The target is an acyl carrier protein from Eubacteriales.

Target sequence: MTIENIKKILADQLYIDINDISEDSDIIDDLGADSLDIAELIMSVEEEYGIIVTDERLMGIRTIGQLTDLLNETV

Starting minibinder: PHFPTERARERAERAVLRARVEAAVIEEFLRRHPEEAGKYPRPELVERAAAGFSMSQLVDFGREEKIIVERMFAN

Folding the sequences together gives this model.
């Protein structure tokens, strides 16, 4: 999984410019998402990569970098 | 409904999914906390309801609703 592919998914979901997203952007505070947007992002990643994400560490995810790191650990 | 592009169809599907997940999350929140009924405008209620669930639970709500929405947009 790559950060750039996850950025593309999130940019399309939130209707924002992909160039405004960094791996350190806070998905909620910087990009204006809510918890349901994060859940939808996770579901979109599951669909894109054909996986099921069940890791409890999803509780602490705030950035694309953190999400990408978690997904690469669990694959 | 008629969608002029595939992108328009995908966005409509995501909007329906989001609305269904919000409703499911609110319904379960009010089942657990009936005293909260009628206290908040819907945007605030959505936020409070979602805060009552873990990210894993929110993703589970999404997975259940996505099955229904995919059938709605099938063909």

All structures and binding changes described here were computed, not measured in the lab.

## Candidate 1

The predicted affinity of the Arg14His, Arg18Glu and Val21Lys variant fell sharply. On the binder's first helix, Arg14 had formed a salt bridge with target Asp12, and Arg18 with target Asp34 and Asp37. The variant could not be placed reliably, but a glutamate facing two aspartates would plausibly be repelled. The starting sequence remained the working design.

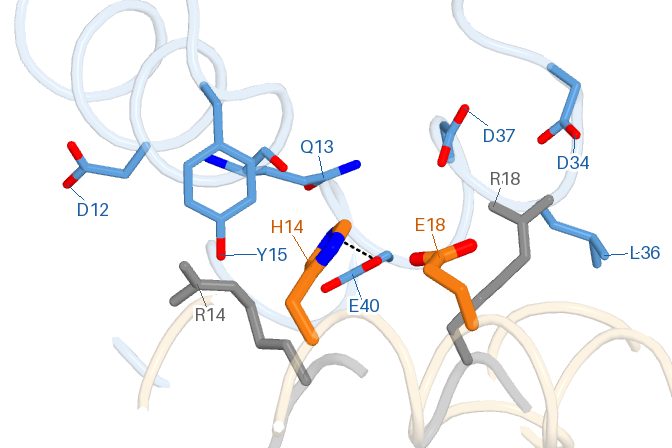
Arg14His and Arg18Glu, with old side chains gray, new ones orange, and target residues including Asp12, Asp34 and Asp37 blue. Here and below, any dashes link polar atoms that lie close in one sampled model; only those that persist from model to model count as bonds in the text.

## Candidate 2

Applied to the working design, Arg7Lys, Leu17Tyr and Val59Lys favored predicted binding. Val59, on the binder's third helix, had rested against target Ala39 and Ile42. The lysine instead lay along target Met43, paired with Glu46 and hydrogen-bonded to the Val53 backbone, while binder Tyr17 settled against target Glu40. These gains apparently outweighed the lost salt bridges to target Asp12, though no swap was tested alone. All three were carried forward.

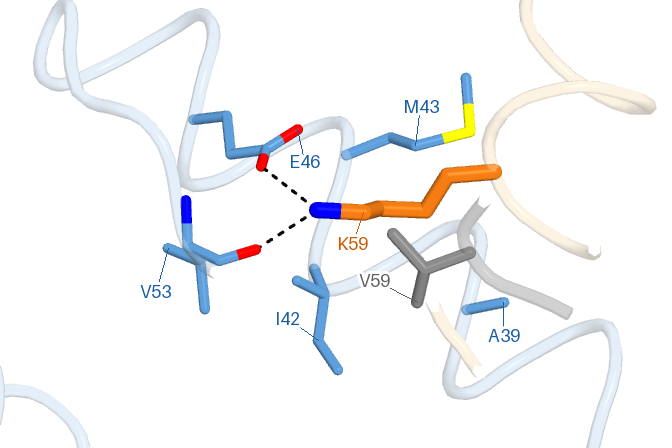
Val59Lys beside target Met43, Glu46 and Val53.

## Candidate 3

Val46Phe and Lys59Leu left a much weaker predicted binder, and neither was kept. On the second helix, Phe46 touched target Leu36 just as valine had. Leu59 fell back onto target Ala39 and Ile42, giving up the bonds to Glu46 and Val53. A hydrocarbon side chain can make neither bond, which may account for the loss.

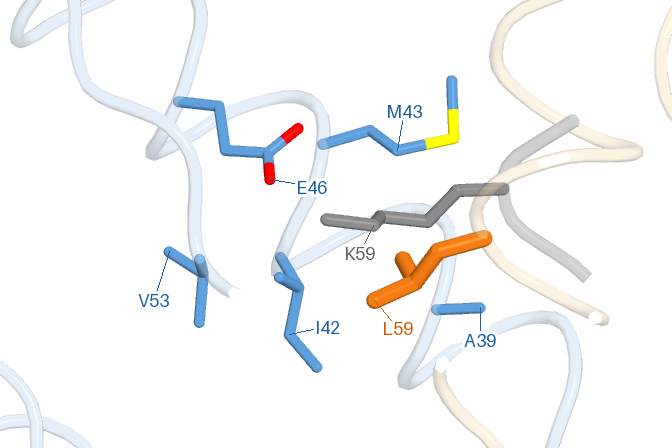
Lys59Leu with target Ala39, Ile42 and Glu46.

## Candidate 4

In the model, Lys7Arg and Lys59Ala appeared to make the design far worse at binding, and both were dropped. The restored Arg7 only grazed target Tyr15. Ala59 was too short to reach target Glu46 or Val53, and binder Met55 slid from target Val53, Thr54 and Asp55 toward Ile38 and Ala39.

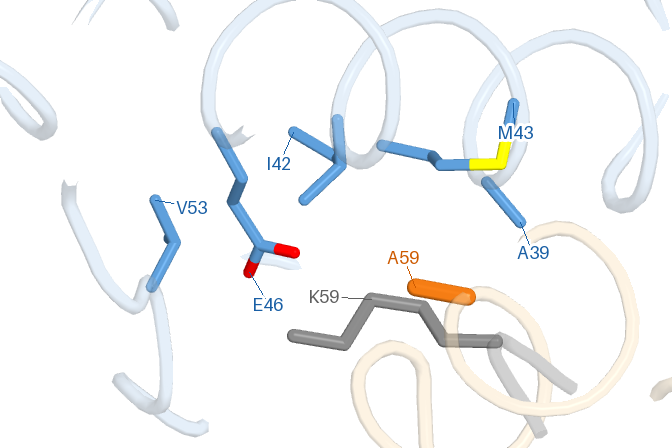
Lys59Ala with target Ala39, Met43 and Glu46.

## Candidate 5

Tyr40His, Lys59Val and Asp60Gly were flagged for a possible affinity loss and set aside. Binder positions 40 and 60 made no lasting target contact before or after. Val59 traded the lysine's polar bonds for contact with target Ala39 and Ile42, the likeliest source of the decline.

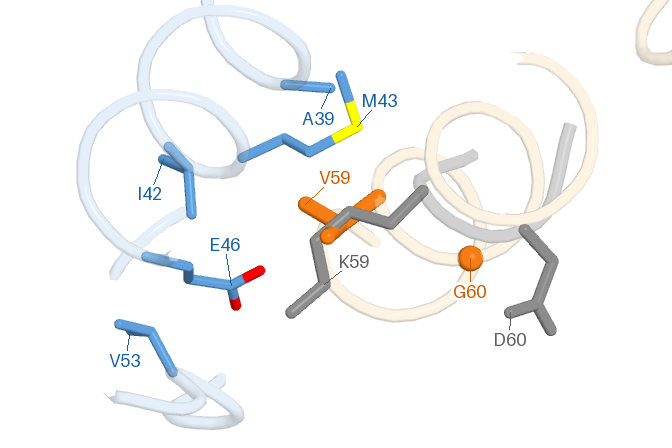
Lys59Val and Asp60Gly with target Ala39, Ile42 and Glu46.

## Candidate 6

Computed affinity dropped steeply for the Arg18Asn, Met55His and Lys59Met variant, which was discarded. It removed the charges that had paired with target Asp34, Asp37 and Glu46, along with the methionine nestled among target Ile42, Val53, Leu58 and Met59. No dependable binding geometry emerged, so the new contacts were unknown.

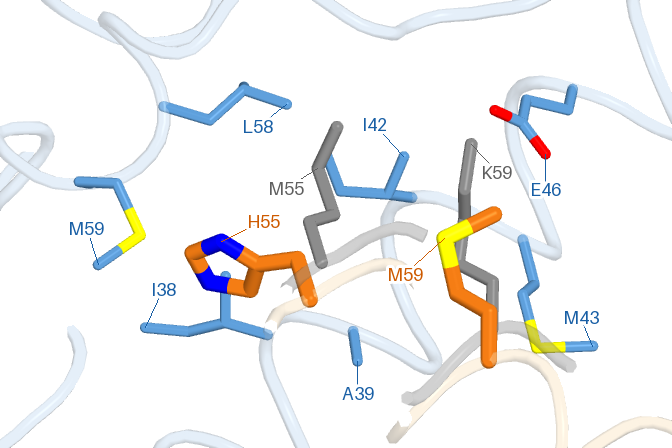
Met55His and Lys59Met with target Ile42, Glu46, Leu58 and Met59.

## Candidate 7

Introducing Arg14Asn and Lys59Phe strongly disfavored modelled binding, so the working design stood. Binder Arg14 had leaned on target Tyr15 and paired with Glu40, while binder Lys59 had paired with target Glu46. The variant's placement was uncertain, but losing two positive charges against so acidic a surface was a plausible cause.

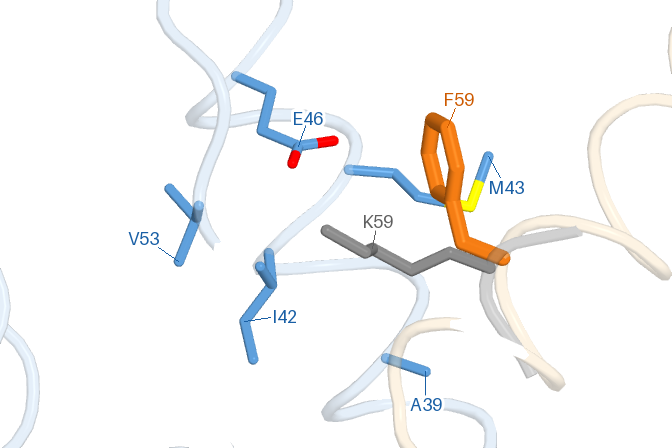
Lys59Phe, laid onto the earlier design's pose, with target Met43, Glu46 and Val53.

## Candidate 8

Lys59Gln and Gly62Asp made for a far weaker binder in the prediction and went no further. Gln59 kept the hydrogen bond to the target's Val53 backbone but lost the Glu46 salt bridge. Asp62 met target Ala39, bringing a negative charge to an acidic helix. Either change could have been responsible.

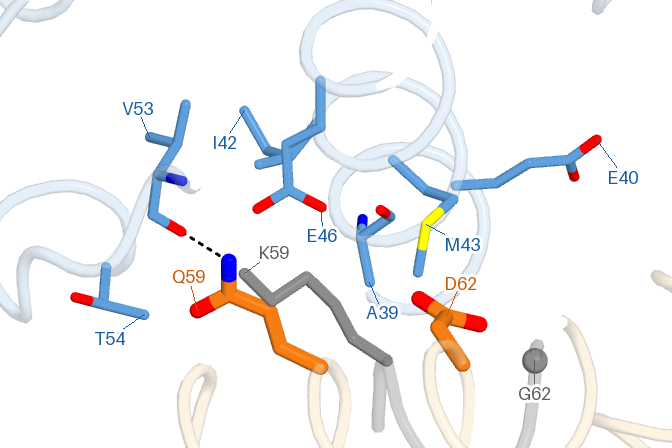
Lys59Gln and Gly62Asp with target Ala39, Glu40, Glu46 and Val53.

## Candidate 9

With Val46Leu and Gly62Val, the modelled design appeared better at binding. Gly62, on the third helix, had only brushed target Met43, whereas valine sat against both Met43 and Glu40. Leu46 made looser contact with target Leu36 than valine had, and binder Tyr17 gained a hydrogen bond to target Glu40. Filling the space at position 62 seemed the likelier benefit, although it was not tested separately. Both swaps joined the working design.

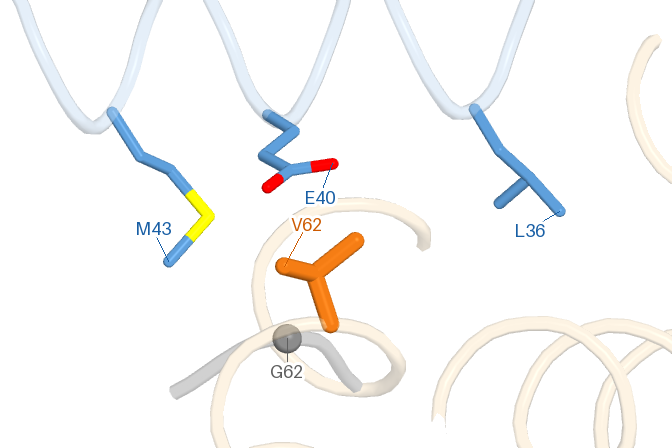
Gly62Val with target Leu36, Glu40 and Met43.

## Candidate 10

The prediction flagged Glu10Asp, Ala50Trp and Arg63Glu for a large affinity loss, and none was retained. Asp10 gained contact with target Tyr15, and Trp50 with target Ser35 and Leu36. However, Glu63 largely let go of target Met43, and binder Val62 lost target Glu40. The charge reversal or the tryptophan's bulk may have outweighed the new contacts.

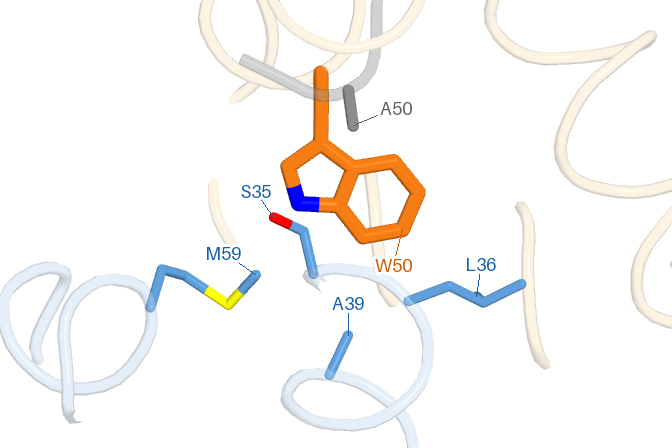
Ala50Trp beside target Ser35 and Leu36.

## Candidate 11

The expected affinity of the Tyr17Arg, Arg18Trp and Met55Tyr variant decreased greatly, leaving the working design unchanged. Arg17 paired with target Glu40, and Tyr55 hydrogen-bonded to target Glu46 but lost Thr54 and Asp55. Trp18 covered target Leu36, Asp37 and Glu40 without the arginine's salt bridges, probably a poor exchange on this acidic patch.

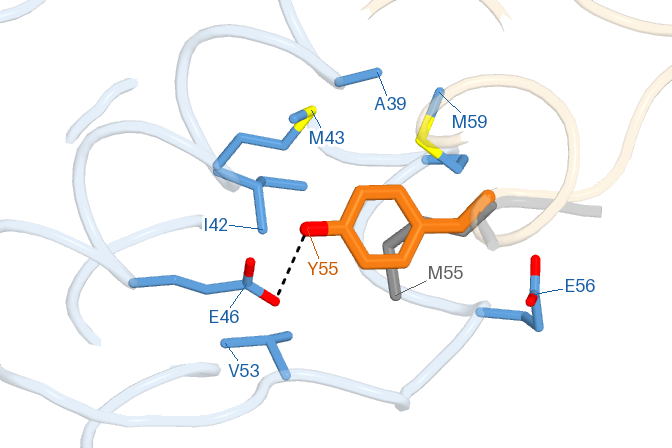
Met55Tyr with target Ile42, Glu46, Val53 and Met59.

## Candidate 12

Applied together, Pro4Arg and Lys59Val heavily disfavored predicted binding and were dropped. Binder position 4, in a loop, had no stable target contact in either form. Val59 again sat on target Ala39 and Ile42, and binder Met55 moved off target Val53 and Thr54. This suggested that the lysine also helped hold its neighbor in place.

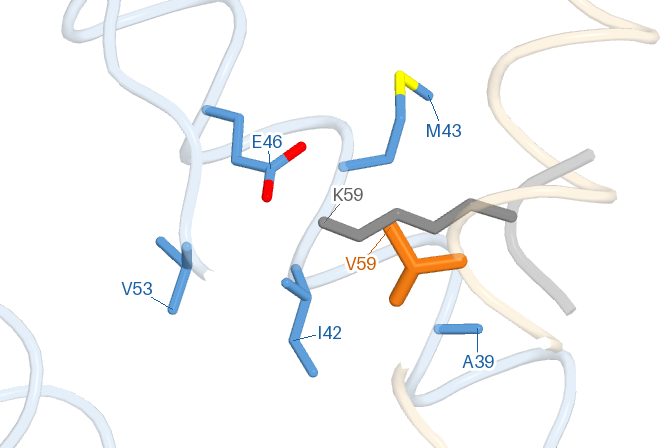
Lys59Val with target Ala39, Ile42 and Glu46.

## Candidate 13

Arg18Pro, Arg63Glu and Lys66Arg left a much weaker computed binder and were not adopted. Proline removed the salt bridges to target Asp34 and Asp37 and may have distorted the first helix. On the third helix, Glu63 scarcely reached target Met43, and position 66 switched its pairing from target Glu40 to Glu47.

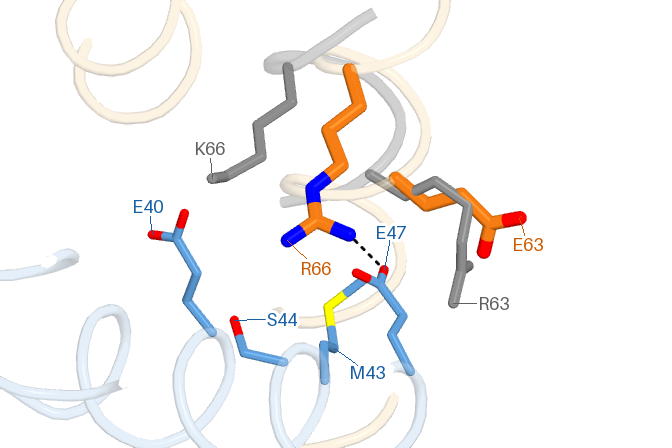
Lys66Arg and Arg63Glu with target Glu40, Met43 and Glu47.

## Candidate 14

In the model, Arg14Tyr, Tyr17Ser and Met55Asn appeared to leave the design far worse at binding, so they were discarded. Tyr14 still touched target Tyr15 and Glu40 but could not form salt bridges, and Ser17 lost target Glu40. Asn55 kept only target Met59 and the backbone hydrogen bond to Glu56, and was probably too short and polar to cover Ile42 and Val53.

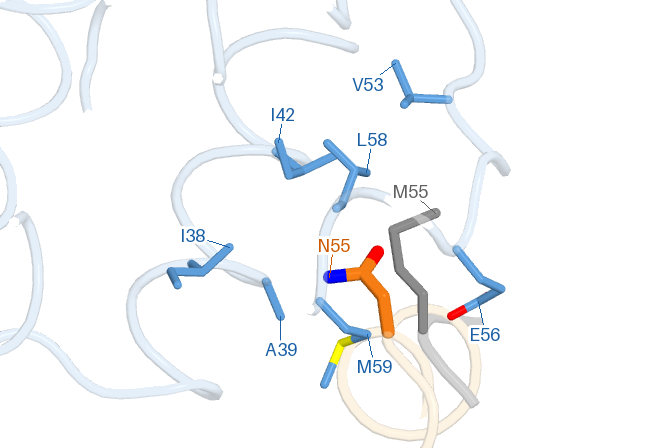
Met55Asn with target Ile42, Val53, Glu56 and Met59.

## Candidate 15

Tyr17Asn and Leu58Phe were flagged for a steep predicted loss of affinity and left behind. Phe58 made fuller contact with target Leu36, Ala39 and Met59 than leucine had. However, Asn17 disengaged from target Glu40, and binder Arg14 lost its salt bridges to target Asp37 and Glu40. The extra hydrophobic contact apparently could not offset a loosened first helix.

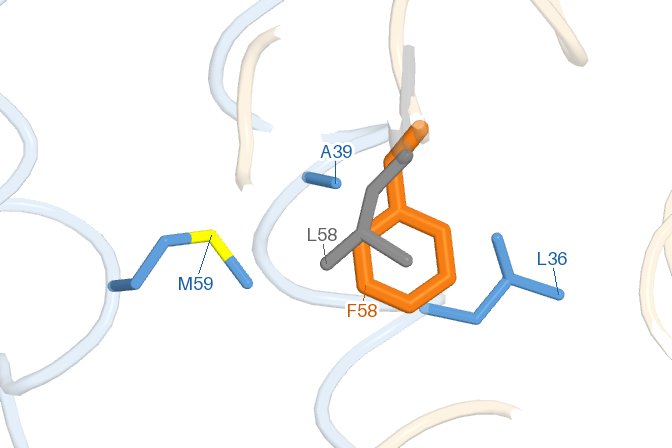
Leu58Phe with target Leu36, Ala39 and Met59.

## Candidate 16

Predicted affinity fell sharply for the Met55Tyr and Lys66Arg variant, and neither swap was kept. Tyr55 hydrogen-bonded to target Glu46 and the Met43 backbone but left Thr54 and Asp55. Arg66 again turned from target Glu40 to Glu47, and binder Val62 also lost target Glu40. With so many contacts gained, the size of the drop was not readily explained.

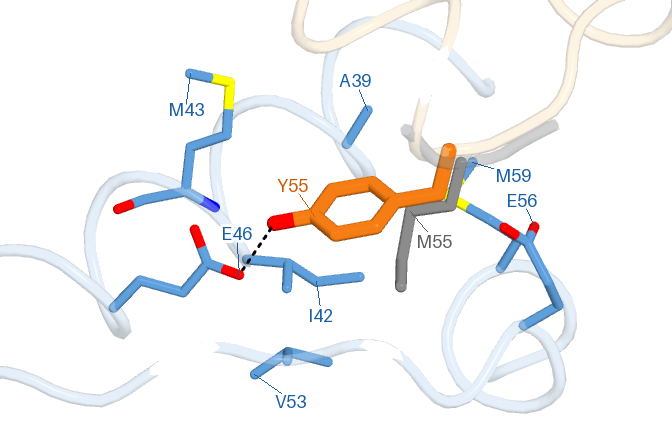
Met55Tyr with target Met43, Glu46 and Val53.

## Candidate 17

Ser54Asp, Met55Lys and Arg63His strongly disfavored computed binding, and the working design stayed as it was. Asp54 made no persistent contact, and His63 only skimmed target Met43. Lys55 touched target Leu58 and Met59 but abandoned Ile42 and Val53, perhaps because a charged tip is costly to bury there.

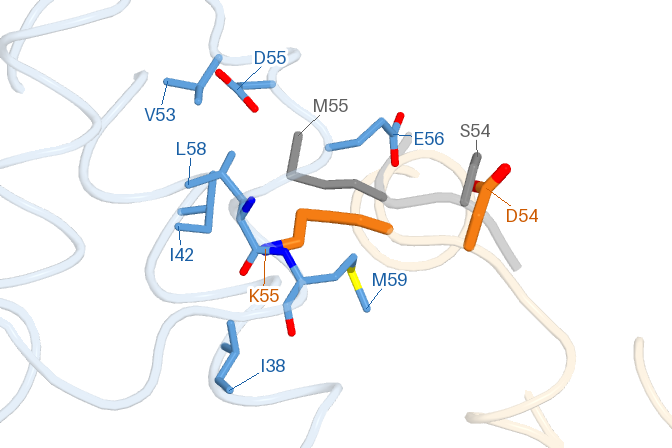
Met55Lys and Ser54Asp with target Ile42, Glu56, Leu58 and Met59.

## Candidate 18

Tyr17Leu, Gly52Ser and Lys59Val gave a far weaker predicted binder and were set aside. Position 52 stayed out of the interface, Leu17 lost target Glu40, and Val59 lost target Glu46 and Val53. The binder shifted on the target, plausibly because two helices had lost polar anchors at once.

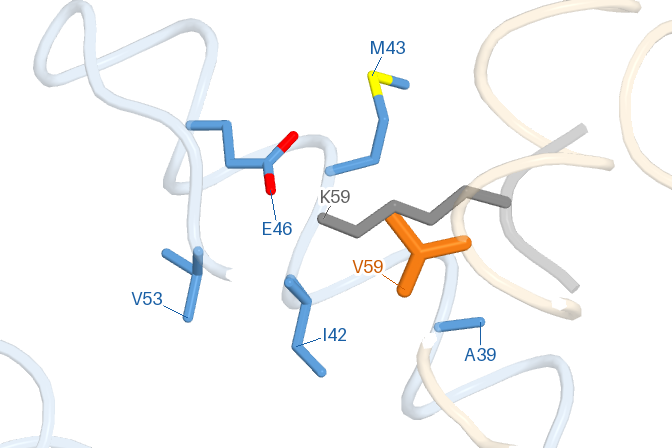
Lys59Val with target Ile42, Glu46 and Val53.

## Candidate 19

Modelled with Lys59Val and Asp60Gly, the design appeared much worse at binding, and both swaps were dropped. Position 60 had no steady partner either way. Val59 again retreated to target Ala39 and Ile42, and binder Tyr17 lost its hydrogen bond to target Glu40. The missing lysine was the probable cause, though glycine may also have destabilized the helix.

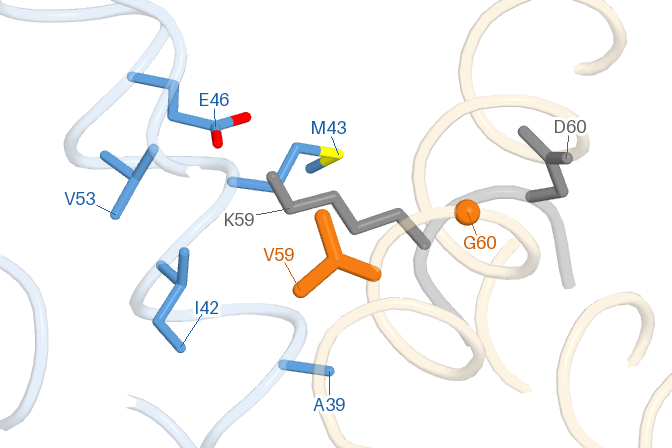
Lys59Val and Asp60Gly with target Ala39, Ile42 and Glu46.

## What this target wants from a binder

The best design was candidate 9, carrying Arg7Lys, Leu17Tyr, Val46Leu, Val59Lys and Gly62Val. It was predicted to bind far better than the starting design, with a confidently modelled interface.

Final sequence: PHFPTEKARERAERAVYRARVEAAVIEEFLRRHPEEAGKYPRPELLERAAAGFSMSQLKDFVREEKIIVERMFAN

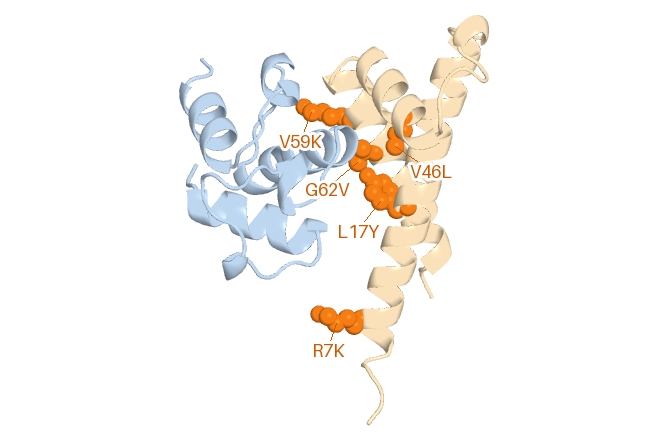
The final complex, with the target pale blue, the binder pale orange, and side chains that differ from the start as orange spheres.

Every candidate combined swaps, so the preferences at single positions are inferences. The most consistent was for lysine at binder position 59, whose carbon chain lay on target Ile42 and Met43 while its amine reached Glu46 and the Val53 backbone. Every candidate that replaced it fared worse. Nearby, the predictions favored a flexible, nonpolar methionine at 55 against target Ile42, Val53 and Met59, and a compact valine at 62 against target Glu40 and Met43. Binder Arg63 on target Met43 and binder Lys66 on target Glu40 completed that face.

On the first helix, the predictions favored arginines at 14 and 18 to meet target Asp34, Asp37 and Glu40, and a tyrosine at 17 to cover and hydrogen-bond to target Glu40. They disfavored candidates that removed those positive charges, put acidic residues at binder positions 18, 62 or 63, or placed polar or aromatic side chains at 55. Larger rings often added contacts, but in these predictions they never made up for the interactions lost alongside them.